Q: The target is bacterial ribosomal RNA large subunit methyltransferase H, with this sequence: MKIKFLVLGKTAFPDVKVGEDRYSTRLQHYCSFERVEIPDVKNPKALSQDQLKKKEGELILAKVIPTDFLILMDENGLHQSSVEFAQWLDKKQMSVNGNLLFVIGGAYGFSESVYERANAKLSLSKMTFSHQMVRMIFLEQLYRAYSILKGEPYHHS

The starting design is an 80-residue minibinder: DAAHLNDSEFFRETNLRLAEGFLRIFARAVASGDPRAEAIYREASAFIEILKKQALEGDESYRGRFDEVERRGRELRRQL

The two are predicted to dock like this:
Amino acid sequence: MKIKFLVLGKTAFPDVKVGEDRYSTRLQHYCSFERVEIPDVKNPKALSQDQLKKKEGELILAKVIPTDFLILMDENGLHQSSVEFAQWLDKKQMSVNGNLLFVIGGAYGFSESVYERANAKLSLSKMTFSHQMVRMIFLEQLYRAYSILKGEPYHHS
Amino acid sequence: DAAHLNDSEFFRETNLRLAEGFLRIFARAVASGDPRAEAIYREASAFIEILKKQALEGDESYRGRFDEVERRGRELRRQL
């Protein structure tokens, strides 16, 4: 099983990119992990919010195969503690036959077609964060989940 | 080099570096006169607080470093 992390466009902030790289490298100790960067939609100013979401959705779904378990990082998704997320992840790794694909949408969220394809929706926080900053929070939470499953002293809740 | 750290040390070190990074994002907004600087501060401050709380669970050794990041954020905000 591979864990894939799909993001739309480049990470805009160098410090977030450095953090992404550090966590991505560290995650290799726990799983087969891959970060996939989907190129931005061209000429976004020429598009409505719905048209942009639809085009972004087409690019996301082009990276998804039928056996993939697609997880949307969505503020309206299931909110979990770090321990609950670790247990959820462990269960999915045992029950899913394909890859786990976590995706962060663009600034306006996901298209209807992406929601229809999704197998699950998770929330990182009850607070609304920019899609650029959420990239790093996801990687921190994923790493924390594996540390909990291994019984590392990093988390005691 | 982060590769030699155990998971707890790696987590605290990386969270501190991220908190410093969010401070730099805010500092850039202040320096450029970005009209969204106050909103950027509120988001960055919220992330830094989360990173600090998580990094200090069961180990207070990094508290002074996180407090310095937060203090510098407040100082920069006063320039708005």

How does it sit on the target?

A: It lays two helices against a largely helical surface. On binder helix 1, D7 forms a salt bridge with target R26, F10 and F11 lie against target Y23, and L18, F22 and I25 meet target M136, M133 and F13, respectively. Helix 2 runs from target F129 and M133 toward target R144. All the structures and changes in binding here are computed by a model, not measured.

Q: What does N15W do on binder helix 1?

A: It is predicted to impair binding. N15 hydrogen-bonds to target Y23, whereas the tryptophan design cannot be placed reliably on the target. A bulky ring may be a poor substitute for that small polar group.

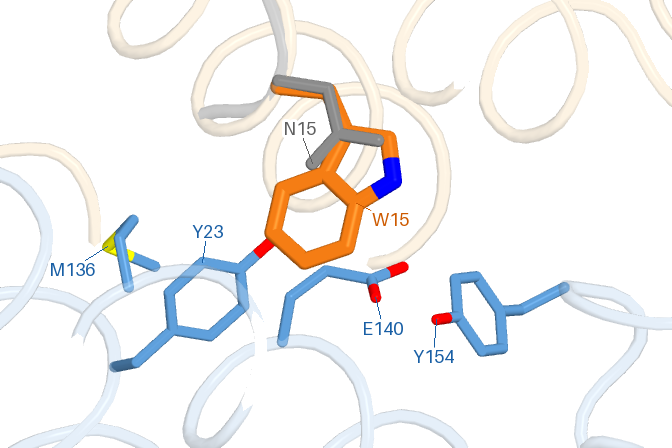
N15W is overlaid on the earlier pose near target Y23, M136, E140 and Y154, with the old side chain gray, the new one orange and target residues blue. Dashes in these pictures mark polar contacts in a single prediction; the text follows the consensus of the predictions, so the two can differ.

Q: How about D7L, near the start of that helix?

A: It scores below the starting design. Besides pairing with target R26, the aspartate hydrogen-bonds to target Y30 and Y143. Leucine's side chain can do neither, which may be why no dependable binding arrangement emerges.

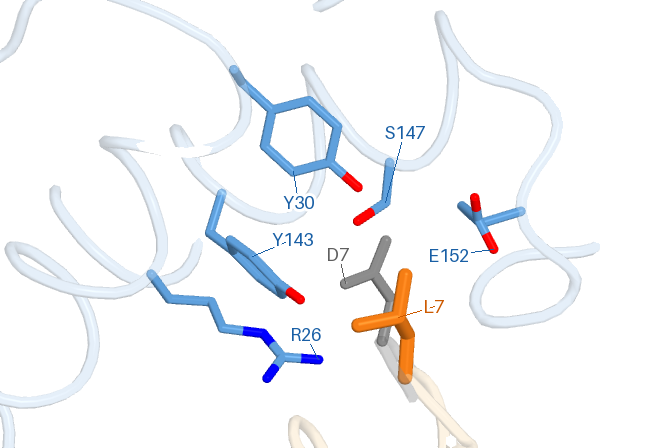
D7L is overlaid on the earlier pose beside target R26, Y30 and Y143.

Q: And A46I, on helix 2?

A: Predicted binding is essentially unchanged. Alanine touches target M127, and isoleucine reaches target F129 too. Elsewhere, binder F22 gains target M136 and binder R28 pairs with target D15, but binder Q54 leaves target R144. These changes may offset one another, and the mutation is not kept.

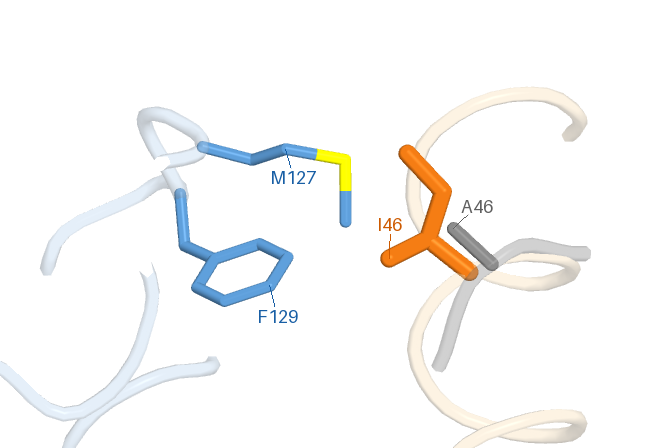
A46I is shown with target M127 and F129.

Q: What happens with Q54H, farther along helix 2?

A: It is predicted to boost binding greatly. Glutamine rests against target R144, whereas histidine lies against target E140 and hydrogen-bonds to both it and Q141. The rigid ring, able to donate and accept hydrogen bonds, seems well matched to this polar pair. Binder L18, F22 and R28 also gain contacts with target V16, M136 and D15, respectively, though binder A46 loses target M127. This becomes the best design so far, and Q54H is carried forward.

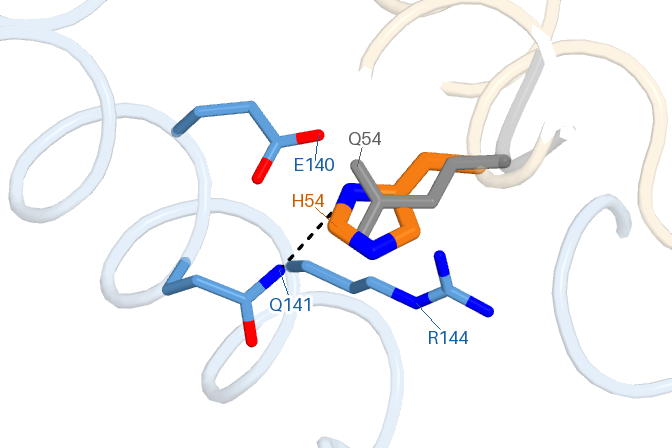
Q54H appears with target E140, Q141 and R144.

Q: With that in place, what does D7N do?

A: The predicted effect is negative. Asparagine hydrogen-bonds to target R26 and Y30, but gives up the salt bridge and the bond to target Y143. Removing the negative charge near target E152 apparently does not repay those losses.

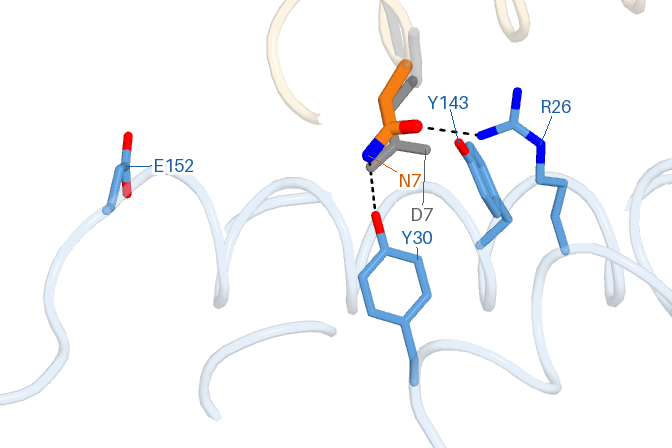
D7N is shown among target R26, Y30, Y143 and E152.

Q: And D7W at the same position?

A: It scores far below the best design so far. The aspartate's polar network with target R26, Y30 and Y143 gives way to an uncertain placement of the binder. Together, the three replacements suggest that this site prefers a compact, negatively charged side chain.

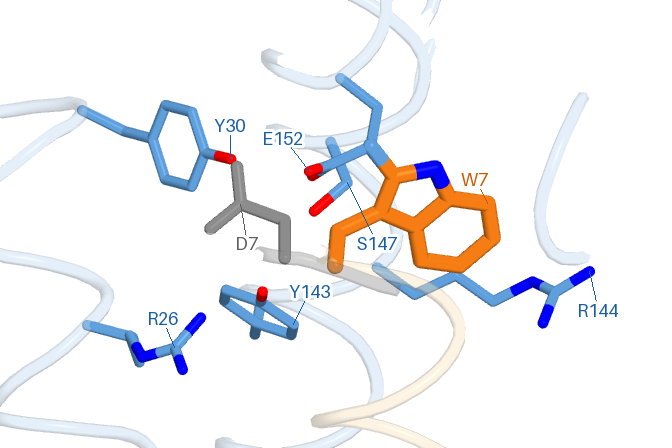
D7W is drawn with nearby target residues, including R26, Y30 and Y143.

Q: How does H54Y compare?

A: It is expected to hurt considerably. Tyrosine leans on target R144 and loses histidine's hydrogen bonds to target E140 and Q141. Binder L18, F47 and L51 also lose hydrophobic contacts. Both glutamine and tyrosine lack those bonds and fare worse, so histidine's polar geometry probably matters more than simply having a ring.

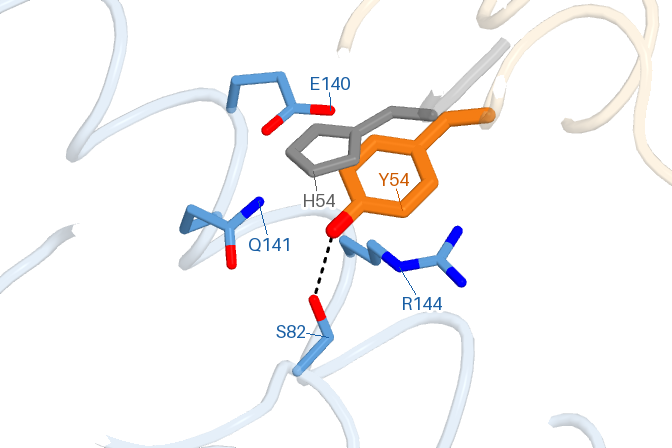
H54Y appears beside target S82, E140, Q141 and R144.

Q: What about F22D, on binder helix 1?

A: It is predicted to diminish binding sharply. Phenylalanine covers a hydrophobic patch formed by target V16, M133 and M136, and with aspartate the model finds no convincing fit. Burying a charge against those greasy side chains is likely to be costly.

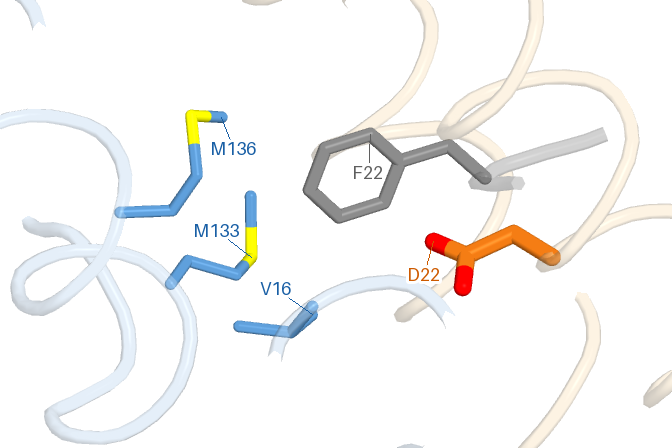
F22D is shown with target V16, M133 and M136.

Q: What does E57W do on helix 2?

A: The predicted effect is strongly negative. Glutamate forms a salt bridge with target R144, while tryptophan leaves the binder's position in doubt. Either the lost charge or the added bulk could be responsible.

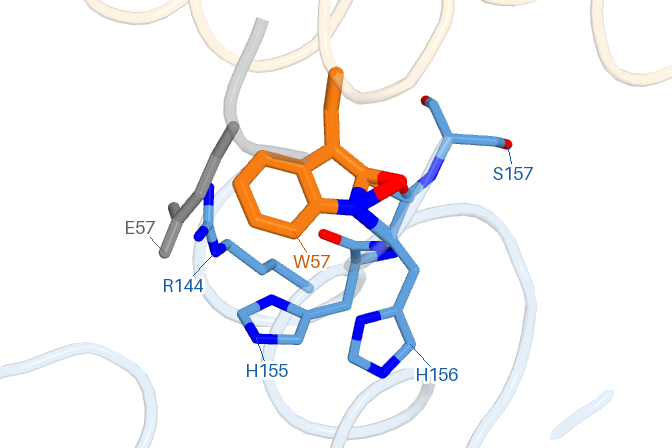
E57W is drawn near target R144, H155, H156 and S157.

Q: How does the binder fare with N15L?

A: It scores below the best design so far, where N15 hydrogen-bonds to target Y23 and E140. Leucine touches target I137 instead, and the binder shifts. Binder D7 trades its bond to target Y30 for other contacts, and binder A2 and L5 lose their backbone bonds to target R26. Alongside N15W, this suggests that asparagine's hydrogen bonds help hold the helix in register.

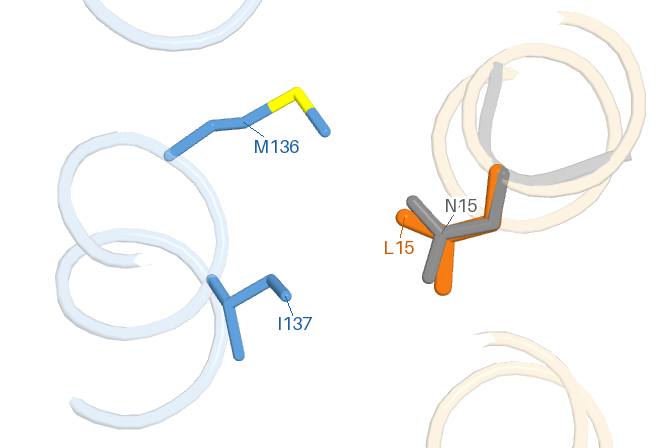
N15L is shown near target M136 and I137, with the old binder overlaid on the new pose.

Q: And F10Q, also on helix 1?

A: It is predicted to impair binding severely. The phenyl ring nestles among target R22, Y23, R26 and Y143, and the glutamine design has no trustworthy docked position. A flexible amide probably cannot replace a flat surface against tyrosine rings and long arginine side chains.

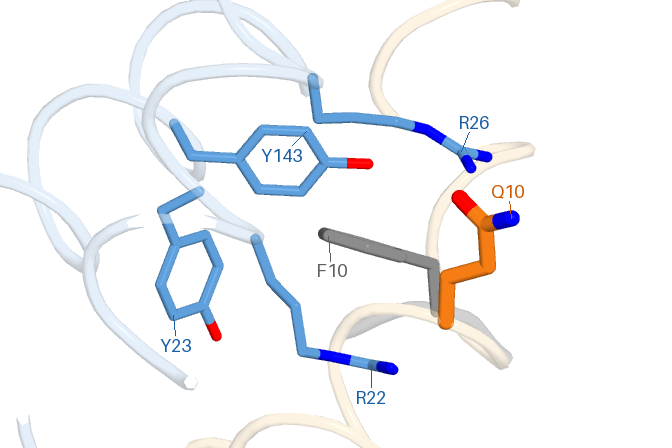
F10Q is overlaid on the earlier pose among target R22, Y23, R26 and Y143.

Q: What comes of F22N in the binder?

A: It scores far below the best design so far. Of phenylalanine's contacts with target V16, M133 and M136, only a graze of M133 remains. The binder moves, losing hydrogen bonds to target R26 and Y30. Since neutral asparagine and charged aspartate both do badly, the shared problem is probably lost hydrophobic bulk.

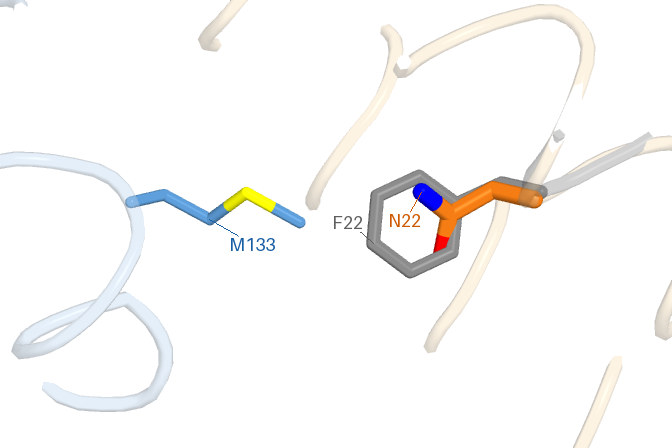
F22N appears beside target M133, with the old binder overlaid on the new pose.

Q: What about I25R, a turn farther along?

A: It is expected to hurt. Isoleucine rests on target F13, whereas arginine finds no lasting partner. The binder repositions, gaining a hydrogen bond from its E57 to target S82 but losing bonds to target R26 and Y30. The nonpolar contact may help seat this end of helix 1.

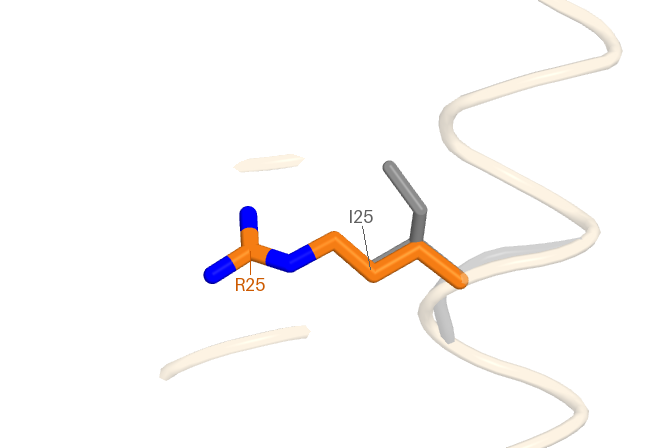
I25R is shown with the old binder overlaid on the new pose and no target residue near enough to draw.

Q: How does F10Y do?

A: It is predicted to diminish binding greatly. Tyrosine adds only a hydroxyl to the ring that sits among target R22, Y23, R26 and Y143, yet the model can no longer place the binder with confidence. Taken with F10Q, that suggests a snug site with little tolerance for polar groups.

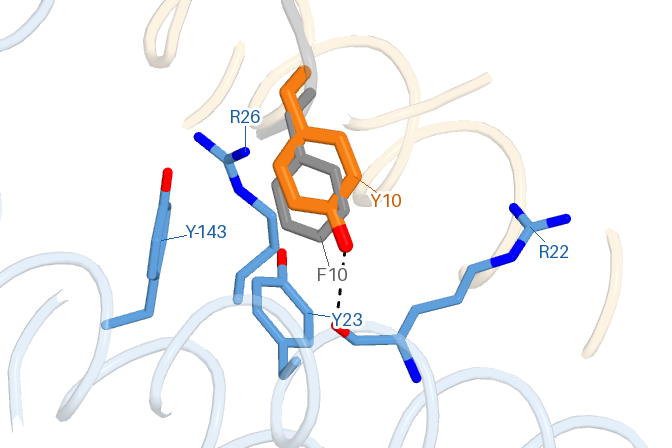
F10Y is drawn among target R22, Y23, R26 and Y143.

Q: And L51V, on helix 2?

A: The predicted effect is large and negative. Leucine reaches target M136, but the shorter valine makes no consistent contact, and binder F22 loses M136 as well. Leucine's length seems to support a hydrophobic cluster involving both binder helices.

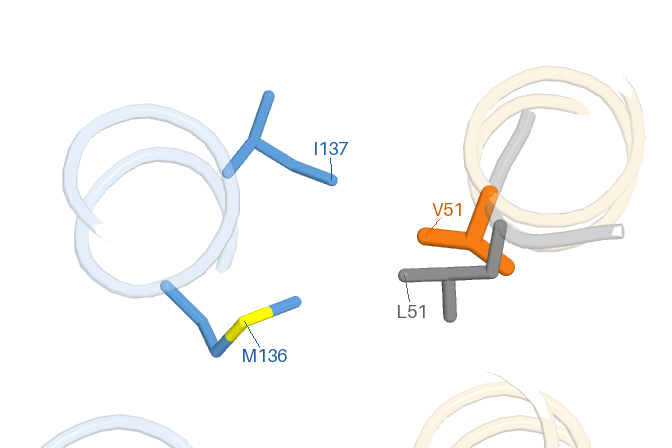
L51V appears with target M136 and I137.

Q: What does L5W do in the binder's opening loop?

A: It is predicted to impair binding. L5 makes a backbone hydrogen bond to target R26. Tryptophan instead lies against target R26 and H29, and binder A2 also loses its backbone bond to R26. The added surface apparently does not make up for those bonds.

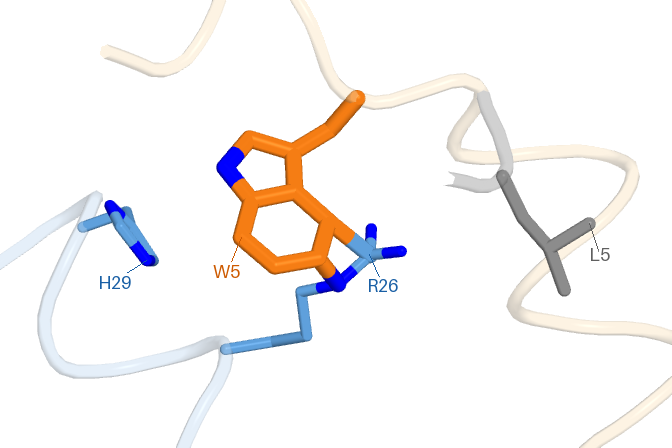
L5W is shown beside target R26 and H29, with the old binder overlaid on the new pose.

Q: How about F47I, on helix 2?

A: It is predicted to improve binding. Phenylalanine touches target F129, M133, M136 and I137, while isoleucine keeps just F129 and M133. The contacts do not explain the gain, although a smaller side chain might fit with less strain. F47I joins Q54H in the best design so far.

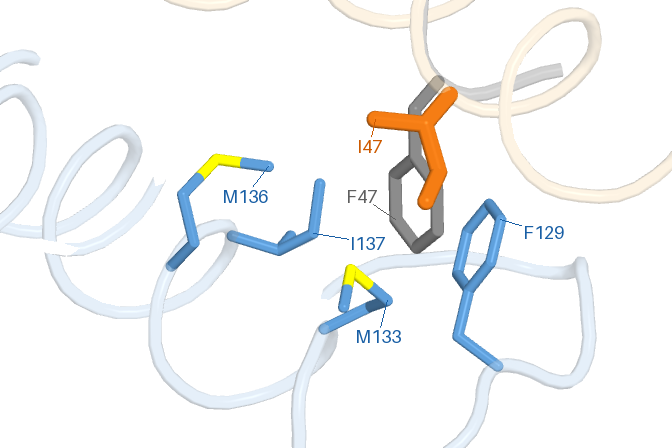
F47I is drawn with target F129, M133, M136 and I137.

Q: What happens with G58V, on the same helix?

A: It scores above the best design so far and is kept. Glycine has no stable contact with the target, whereas valine reaches target R144 and Y154. Binder D7 loses a backbone hydrogen bond to target Y143, but filling unused space plausibly outweighs that.

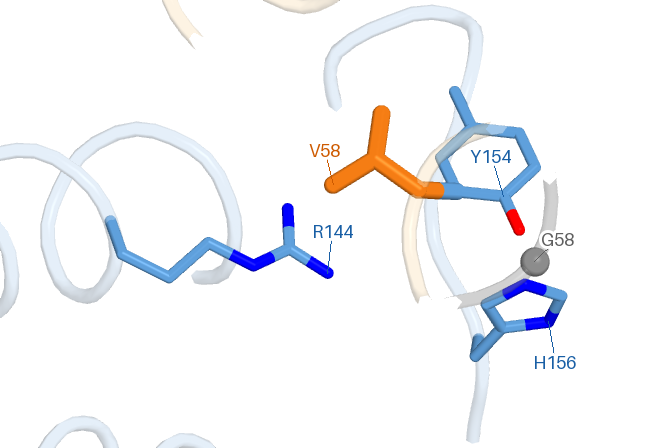
G58V appears near target R144, Y154 and H156, with the old binder overlaid on the new pose.

Q: Which design is best overall?

A: F47I+Q54H+G58V, which scores far above the start and has a confidently predicted interface. Its sequence is: DAAHLNDSEFFRETNLRLAEGFLRIFARAVASGDPRAEAIYREASAIIEILKKHALEVDESYRGRFDEVERRGRELRRQL

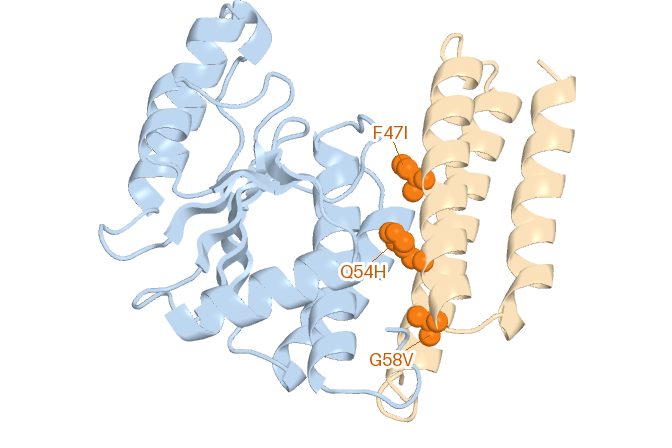
The whole complex shows the target in pale blue and the binder in pale orange, with the side chains of F47I+Q54H+G58V as orange spheres.

Q: What does this target want from a binder?

A: The predictions favor well-fitted hydrophobic side chains together with specific polar anchors. On helix 1, that means phenylalanine at binder position 10 among target R22, Y23, R26 and Y143, another at binder position 22 over the target's methionines, and nonpolar I25 against target F13. On helix 2, they favor isoleucine over phenylalanine at 47, leucine's reach at 51, and valine at 58 against target R144 and Y154.

The preferred polar anchors are binder D7 for target R26, Y30 and Y143, binder N15 for target Y23 and E140, and binder H54 for target E140 and Q141. The opening loop's backbone bonds to target R26 also look worth preserving. Glutamate is preferred to tryptophan at binder position 57, though its salt bridge is not among the final design's contacts.

The predictions argue against polar replacements at binder positions 10, 22 and 25, removing the charge at 7, shortening 51, and giving up the hydrogen bonds at 15 or 54. Extra bulk alone is not rewarded: tryptophan is expected to hurt at 5, 7, 15 and 57.